A minibinder against the proline-rich loop of a NUDIX hydrolase

A proline stands in the middle of this site, flanked by isoleucine and phenylalanine in a loop that holds two more prolines. The target is a NUDIX family hydrolase from Amygdalobacter nucleatus, possibly one domain of the protein, and the binder has 94 residues. All structures and effects on binding here are computed, not measured.

Target sequence: MNMNFAEFFNHEIDFSGTKVALIIGDKVLSTLRDDIPTIPFPDMWELPGGCREANESGFECGQREILEELGINLDKASLLWAKQYKGLVSDKNSFFAVATISQSQIDQIKFGDEGQGYKLMTFSEFLNDSNVIPGLKVRLQDYLQATNQS

Starting binder: MSPADKLADFYYDKAKEYLGDDWDIKVYRIKFTDYDGNEVYFVALEAIKDDPDGKNKIRFRAWQFIKKDDDDGYYAIAYVKYNGELNYYYFRFR

Backbone model:
């Protein structure tokens, strides 16, 4: 599969935010949203990421959010996929990216102040769990189909 | 009436219609400024009651982001969580 990351690195793209599926083997790192009624998708499993700030590219947004939420660095060399999707809560497009994560990086995670925690889910668990945000299942499914993974 | 007020009323009315009188229903409206400087509202509903056995809470939640100057073309996703099962509803206002 050949991916062009030009849009993902482009500061001029108008987008609302970035979510990143950090994968190792057949697993994705998932984060559990706070259980409060004043946020969207409360108490549901999602992926690290968040809203665009300043003049960030999609990559820089994902990198900043992953550093804030997990205390680890997103490396350009780890990118496998990046696409724009219609936003789940915004009228702007948002980026969905897939990147590899190593066991060493997982061991170094320092989970931030937002959310209830994180865990590794198999792709099957993520796609079938009723508590995972449905739009993120669609996006992960698209990646798996395009890269011929199950 | 603003789009946010219409959405809040819609959520309350739908919760009453579907859930009945034995639920504790609260509606939230939070104003903030988005990336582009637009005034935006987050409108949310939470309805709660005890399950029949009294062991757990049953929750109904709905939410949507509405800009101040939106017309009536907005919509929302709502869910009901009970015994780990989620059901989603999709609404469009007119």
């Amino acid at each position: 599969m050949n991916m062009n990351f030009a849009e993902f690195f482009n500061h001029e793209i108008d987008f609302s935010g970035t979510k990143v599926a950090l994968i190792i083997g057949d697993k994705v790192l998932s984060t559990l949203r706070d259980d409060i009624p004043t946020i969207p998708f409360p108490d549901m499993w999602e992926l690290p990421g968040g809203c665009r700030e300043a003049n960030e590219s999609g990559f820089e947004c994902g990198q900043r959010e992953i550093l804030e939420e997990l205390g680890i660095n997103l490396d350009k060399a780890s990118l496998l996929w990046a696409k724009q999707y219609k936003g789940l809560v915004s009228d702007k497009n948002s980026f969905f990216a897939v990147a590899t994560i190593s066991q060493s990086q997982i061991d170094q995670i320092k989970f931030g102040d937002e959310g209830q925690g994180y865990k590794l889910m198999t792709f099957s668990e993520f796609l079938n769990d009723s508590n995972v945000i449905p739009g993120l299942k669609v996006r992960l499914q698209d990646y798996l189909q395009a890269t011929n993974q199950s | 009436m603003s789009p946010a007020d219409k959405l809040a009323d819609f959520y309350y009315d739908k919760a009453k219609e579907y859930l009945g009188d034995d639920w504790d229903i609260k509606v939230y409206r939070i104003k903030f400024t988005d990336y582009d400087g637009n005034e935006v509202y987050f409108v949310a509903l939470e309805a709660i009651k005890d399950d029949p056995d009294g062991k757990n809470k049953i929750r109904f939640r709905a939410w949507q982001f509405i800009k101040k100057d939106d017309d009536d073309g907005y919509y929302a996703i709502a869910y009901v969580k009970y015994n780990g099962e989620l059901n989603y509803y999709y609404f469009r206002f007119r």

Each mutant makes one substitution in the binder and is compared with the running best, initially the starting design.

Problem: Binder Y35, in a loop, lies against target R52, E53 and A54 and hydrogen bonds to the A54 backbone. What does Y35->F do?

Solution: The modelled interaction stays about the same, and the substitution is not kept. Phenylalanine loses the hydrogen bond but meets the same three residues, suggesting that the hydroxyl adds little.

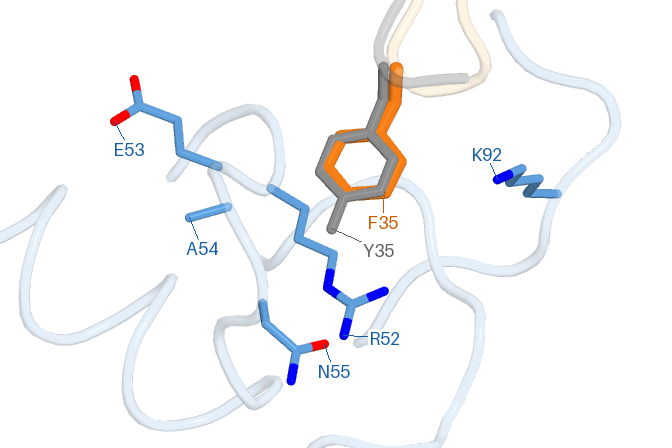
Y35->F beside target R52, E53 and A54, with the old side chain gray, the new one orange and target residues blue. Only one of the repeated predictions is pictured each time, with dashes for its possible hydrogen bonds; the text goes by what most predictions agree on, which may be fewer bonds.

Problem: Binder R61, on strand 3, forms a salt bridge with target D35 and rests on P42. How does R61->I fare?

Solution: The mutant is expected to be a weaker binder and is dropped. Isoleucine still touches target P42 but cannot pair with a charge. The pose shifts: binder R59 takes over D35, while binder Y79 loses its hydrogen bond to the P42 backbone and binder K81 its salt bridge to target D43. The substitute pairing apparently does not make up for these losses.

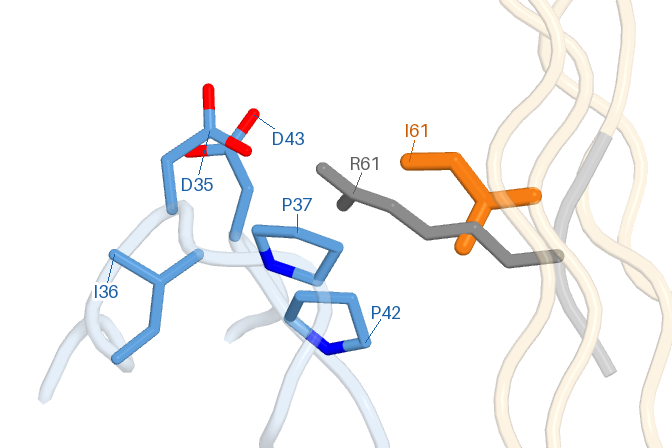
R61->I with target D35, P42 and D43.

Problem: On strand 4, binder K81 pairs with the charge of target D43. What follows from K81->Y?

Solution: Tyrosine is predicted to weaken binding, so lysine stays. The ring meets target M44 and hydrogen bonds to N131, but the salt bridge goes, and binder Y79 lets go of target P42. A positive charge seems to suit this spot better.

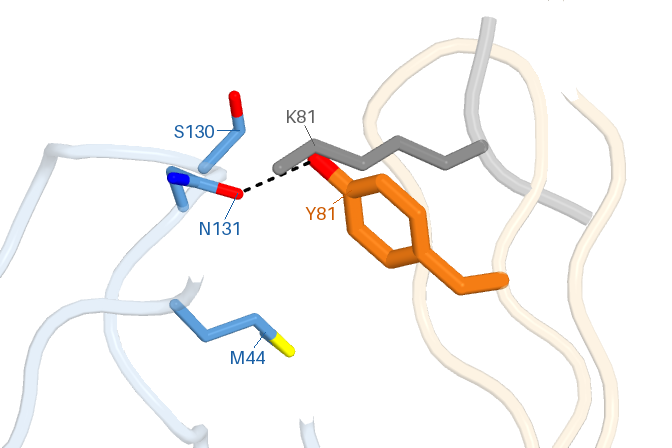
K81->Y with target M44, S130 and N131, the old binder laid onto the new pose.

Problem: Binder W63, on strand 3, covers target P40, F41 and P42. What happens with W63->G?

Solution: The modelled interaction gets much weaker, and the mutant is discarded. Glycine makes no lasting contact. Binder Y79 now touches target P40 and F41, but probably cannot replace a broad aromatic face, which stacks well against proline rings.

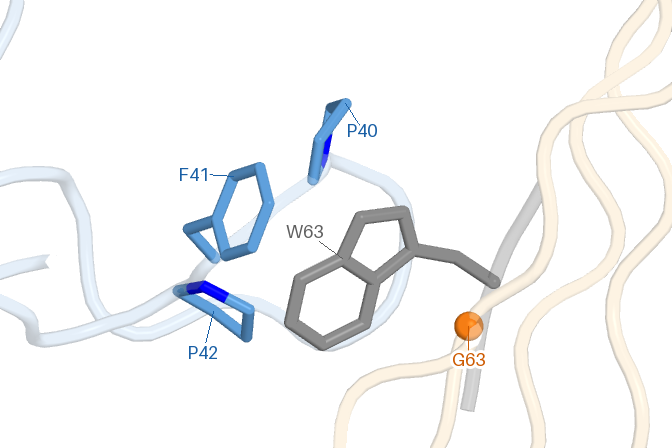
W63->G with target P40, F41 and P42.

Problem: How does W63->M, which puts a flexible, nonpolar chain in place of that ring over target P40 to P42, compare?

Solution: This mutant is expected to be a far weaker binder, and tryptophan remains. The model cannot place it reliably, so its contacts are unknown. Together with the glycine result, this suggests that the position needs a large, flat side chain.

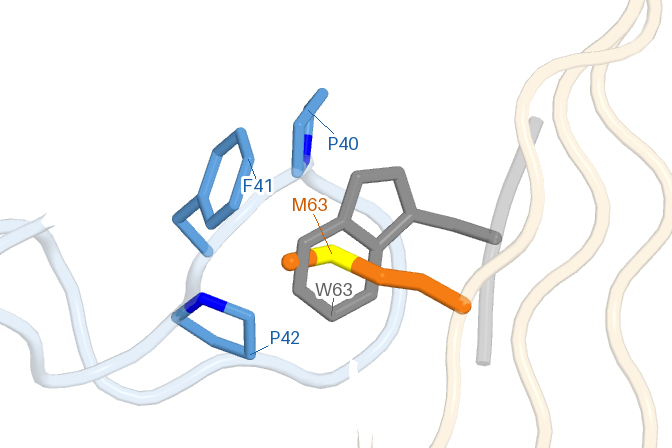
W63->M with target P40, F41 and P42.

Problem: Binder F42, on strand 2, nestles against target T38, I39 and P40. What is the effect of F42->W?

Solution: The substitution is predicted to weaken binding greatly and is set aside. Tryptophan reaches only P40 of the three, and binder Y79 loses target P42. The larger ring probably fits this bend of the loop poorly.

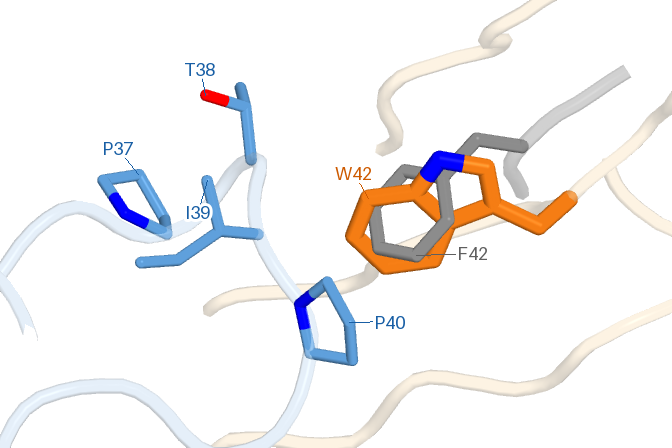
F42->W with target T38, I39 and P40.

Problem: R61->E reverses the charge of the binder residue that pairs with target D35 and touches P42. What results?

Solution: The modelled interaction gets far weaker, so arginine stays. No dependable pose emerges. Repulsion from target D35 is a likely cause, and would explain why glutamate fares worse than neutral isoleucine.

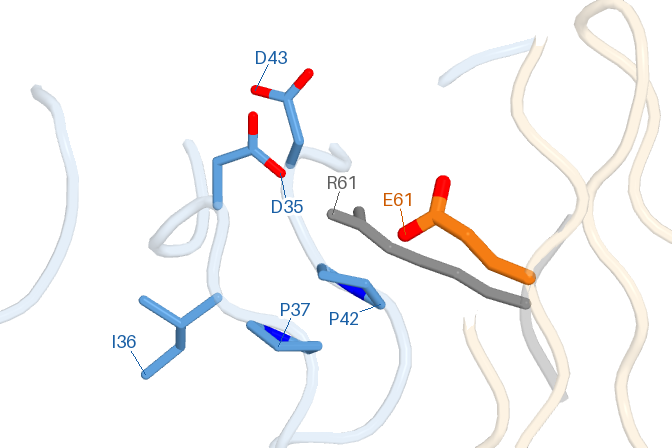
R61->E with target D35, P42 and D43.

Problem: Binder F65, on strand 3, spans target P40 and V89, which belong to different loops. What does F65->L change?

Solution: Leucine is predicted to weaken binding and is not adopted. It keeps V89 but loses P40, and binder Y79 again parts from target P42. Bridging both loops seems to take the reach of a ring.

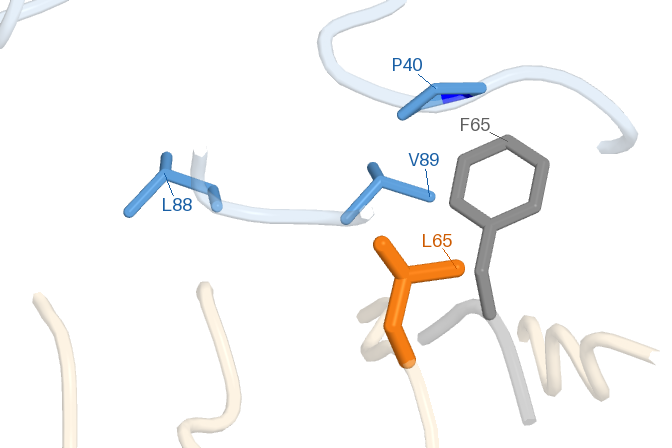
F65->L with target P40, L88 and V89.

Problem: Binder Y28, on strand 1, lies over target P37 and T38. What comes of Y28->K?

Solution: A much weaker binder is expected, and the running best is unchanged. The mutant's placement is too uncertain to read contacts from. A flexible, charged chain is presumably a poor substitute for a ring against proline.

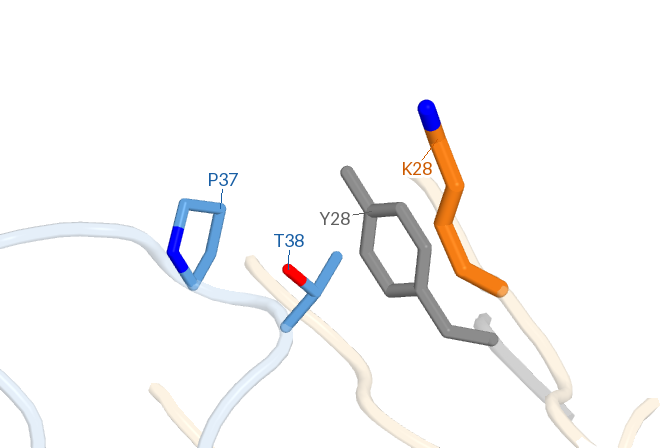
Y28->K with target P37 and T38.

Problem: F42->A shrinks the binder side chain that touches target T38, I39 and P40. How does it do?

Solution: Alanine is predicted to weaken binding severely and is rejected. The model settles on no convincing pose. With tryptophan also faring badly, the position appears to need a close match in size.

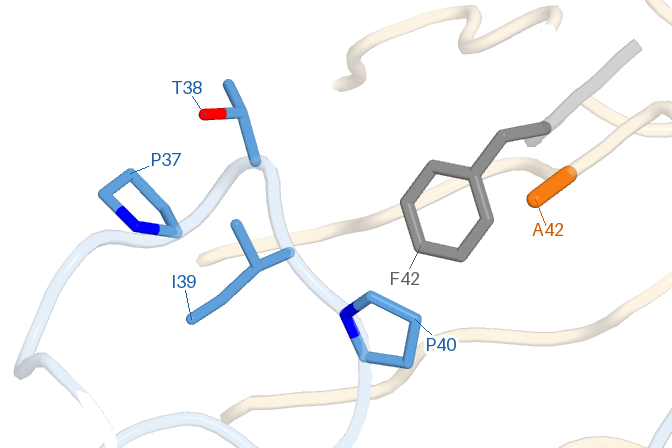
F42->A with target T38, I39 and P40.

Problem: Y28->A leaves a methyl group where the binder's tyrosine meets target P37 and T38. What is the outcome?

Solution: The modelled interaction gets much weaker, so tyrosine is retained. Alanine only grazes T38, the pose moves, and binder I30 loses T38 as well. As with lysine, the missing ring is the likely cause.

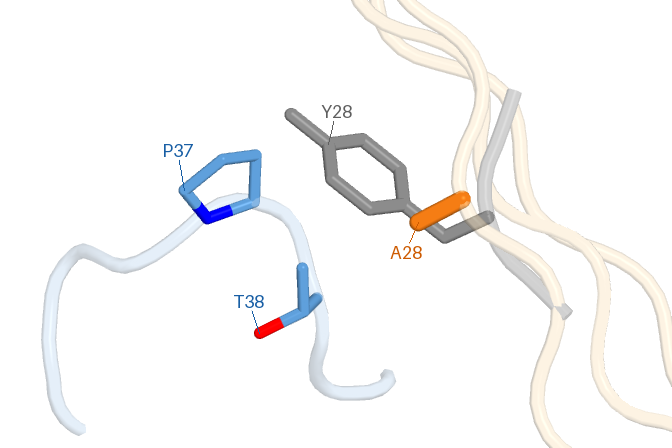
Y28->A with target P37 and T38.

Problem: Binder A44, on strand 2, makes only slight contact with target P37. What does A44->L bring?

Solution: The mutant is expected to be a far weaker binder and goes no further. It has no trustworthy pose. Leucine may crowd the target loop or neighbouring binder rings, since light contact need not mean spare room.

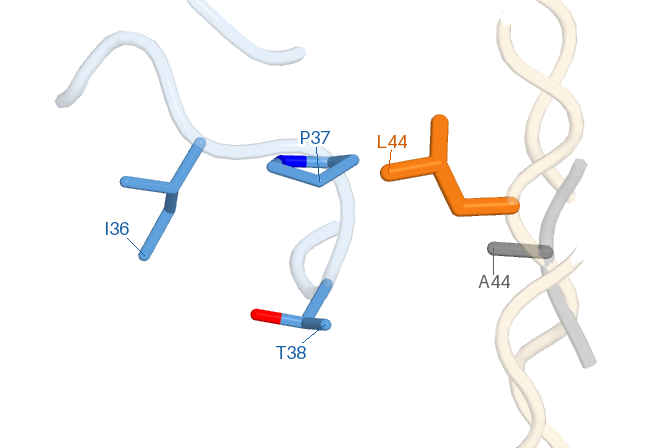
A44->L with target I36, P37 and T38, the mutant laid onto the earlier design's pose.

Problem: Further along strand 2, binder E46 presses against target P37. What happens with E46->S?

Solution: The modelled interaction gets stronger, and this mutant becomes the running best. Serine hardly reaches P37, while binder Y79 gains contact with target M44. That contact also appears with Y35->F, to no benefit, so it is an unlikely explanation alone. Removing a long, charged chain from beside a nonpolar proline may help the loop settle.

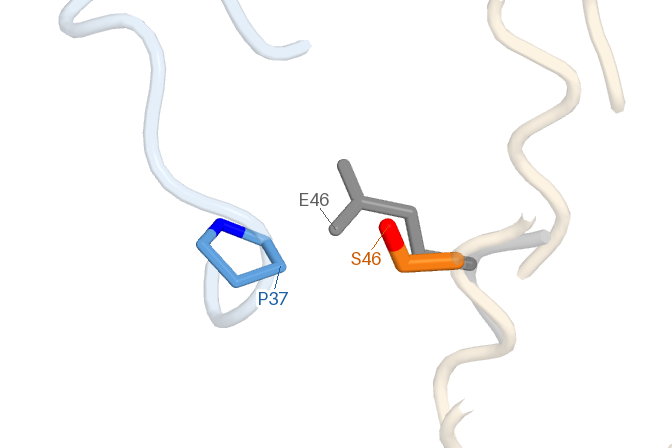
E46->S with target P37.

Problem: With S46 in place, what does F65->I do to the binder position that spans target P40 and V89?

Solution: Isoleucine is predicted to weaken binding sharply, and phenylalanine stays. Like leucine, it holds V89 and misses P40, again suggesting a need for the ring. The contacts do not explain why the drop is larger here.

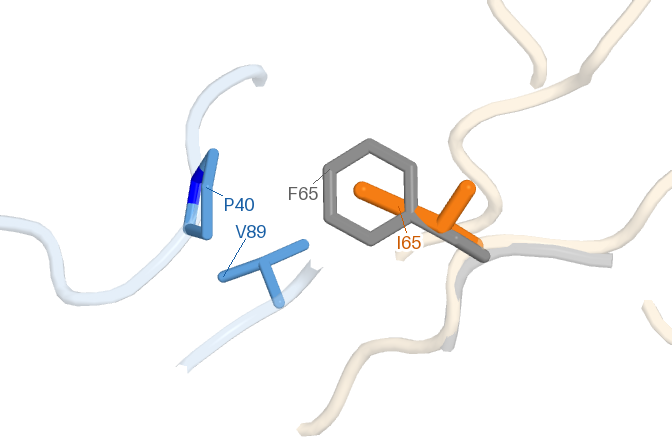
F65->I with target P40 and V89.

Problem: Binder F91, on strand 5, has no lasting contact with the target. What does F91->L do, alongside S46?

Solution: The mutant is expected to be a stronger binder and becomes the running best. Leucine makes no steady contact either, although binder K81 gains a hydrogen bond to target N131. The effect may pass through the binder's own packing, but the contacts leave the cause open.

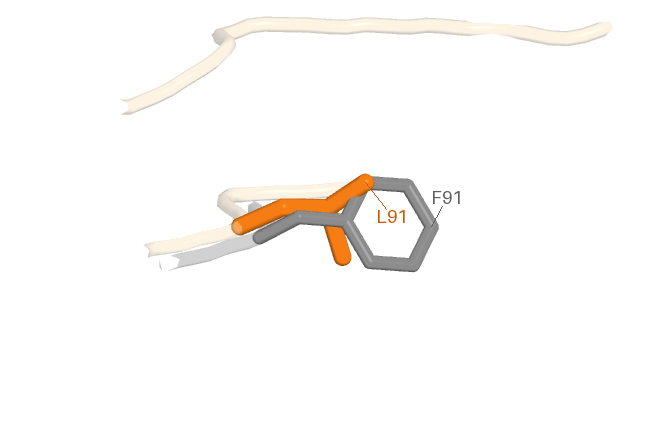
F91->L, with no target residue close enough to be drawn.

The best design overall carries E46->S and F91->L. It is expected to be a much stronger binder than the start, and its interface is modelled with confidence.

Final binder: MSPADKLADFYYDKAKEYLGDDWDIKVYRIKFTDYDGNEVYFVALSAIKDDPDGKNKIRFRAWQFIKKDDDDGYYAIAYVKYNGELNYYYLRFR

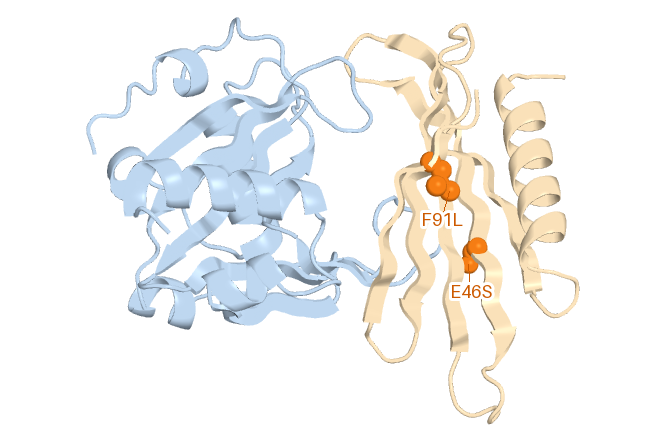
The final complex, with the target pale blue, the binder pale orange and the side chains that differ from the start as orange spheres.

The predictions favor aromatic rings laid along the target loop from P37 to P42. Binder Y28 covers P37 and T38, F42 fits T38 to P40, W63 covers P40 to P42, and F65 links P40 to V89. They also favor positive charges at the edges, with binder R61 facing target D35 and binder K81 facing target D43. Binder Y79 is never substituted, but its hydrogen bond to the target P42 backbone disappears in many mutants predicted to be weaker.

Near target P37, the model prefers small side chains, alanine at binder position 44 and serine at 46. Binder position 35 accepts either tyrosine or phenylalanine, and leucine is favored at 91, away from the interface. The changes to avoid are replacing the four central rings with non-aromatic side chains, enlarging binder position 42 or 44, and removing or reversing the charges that face the target's aspartates.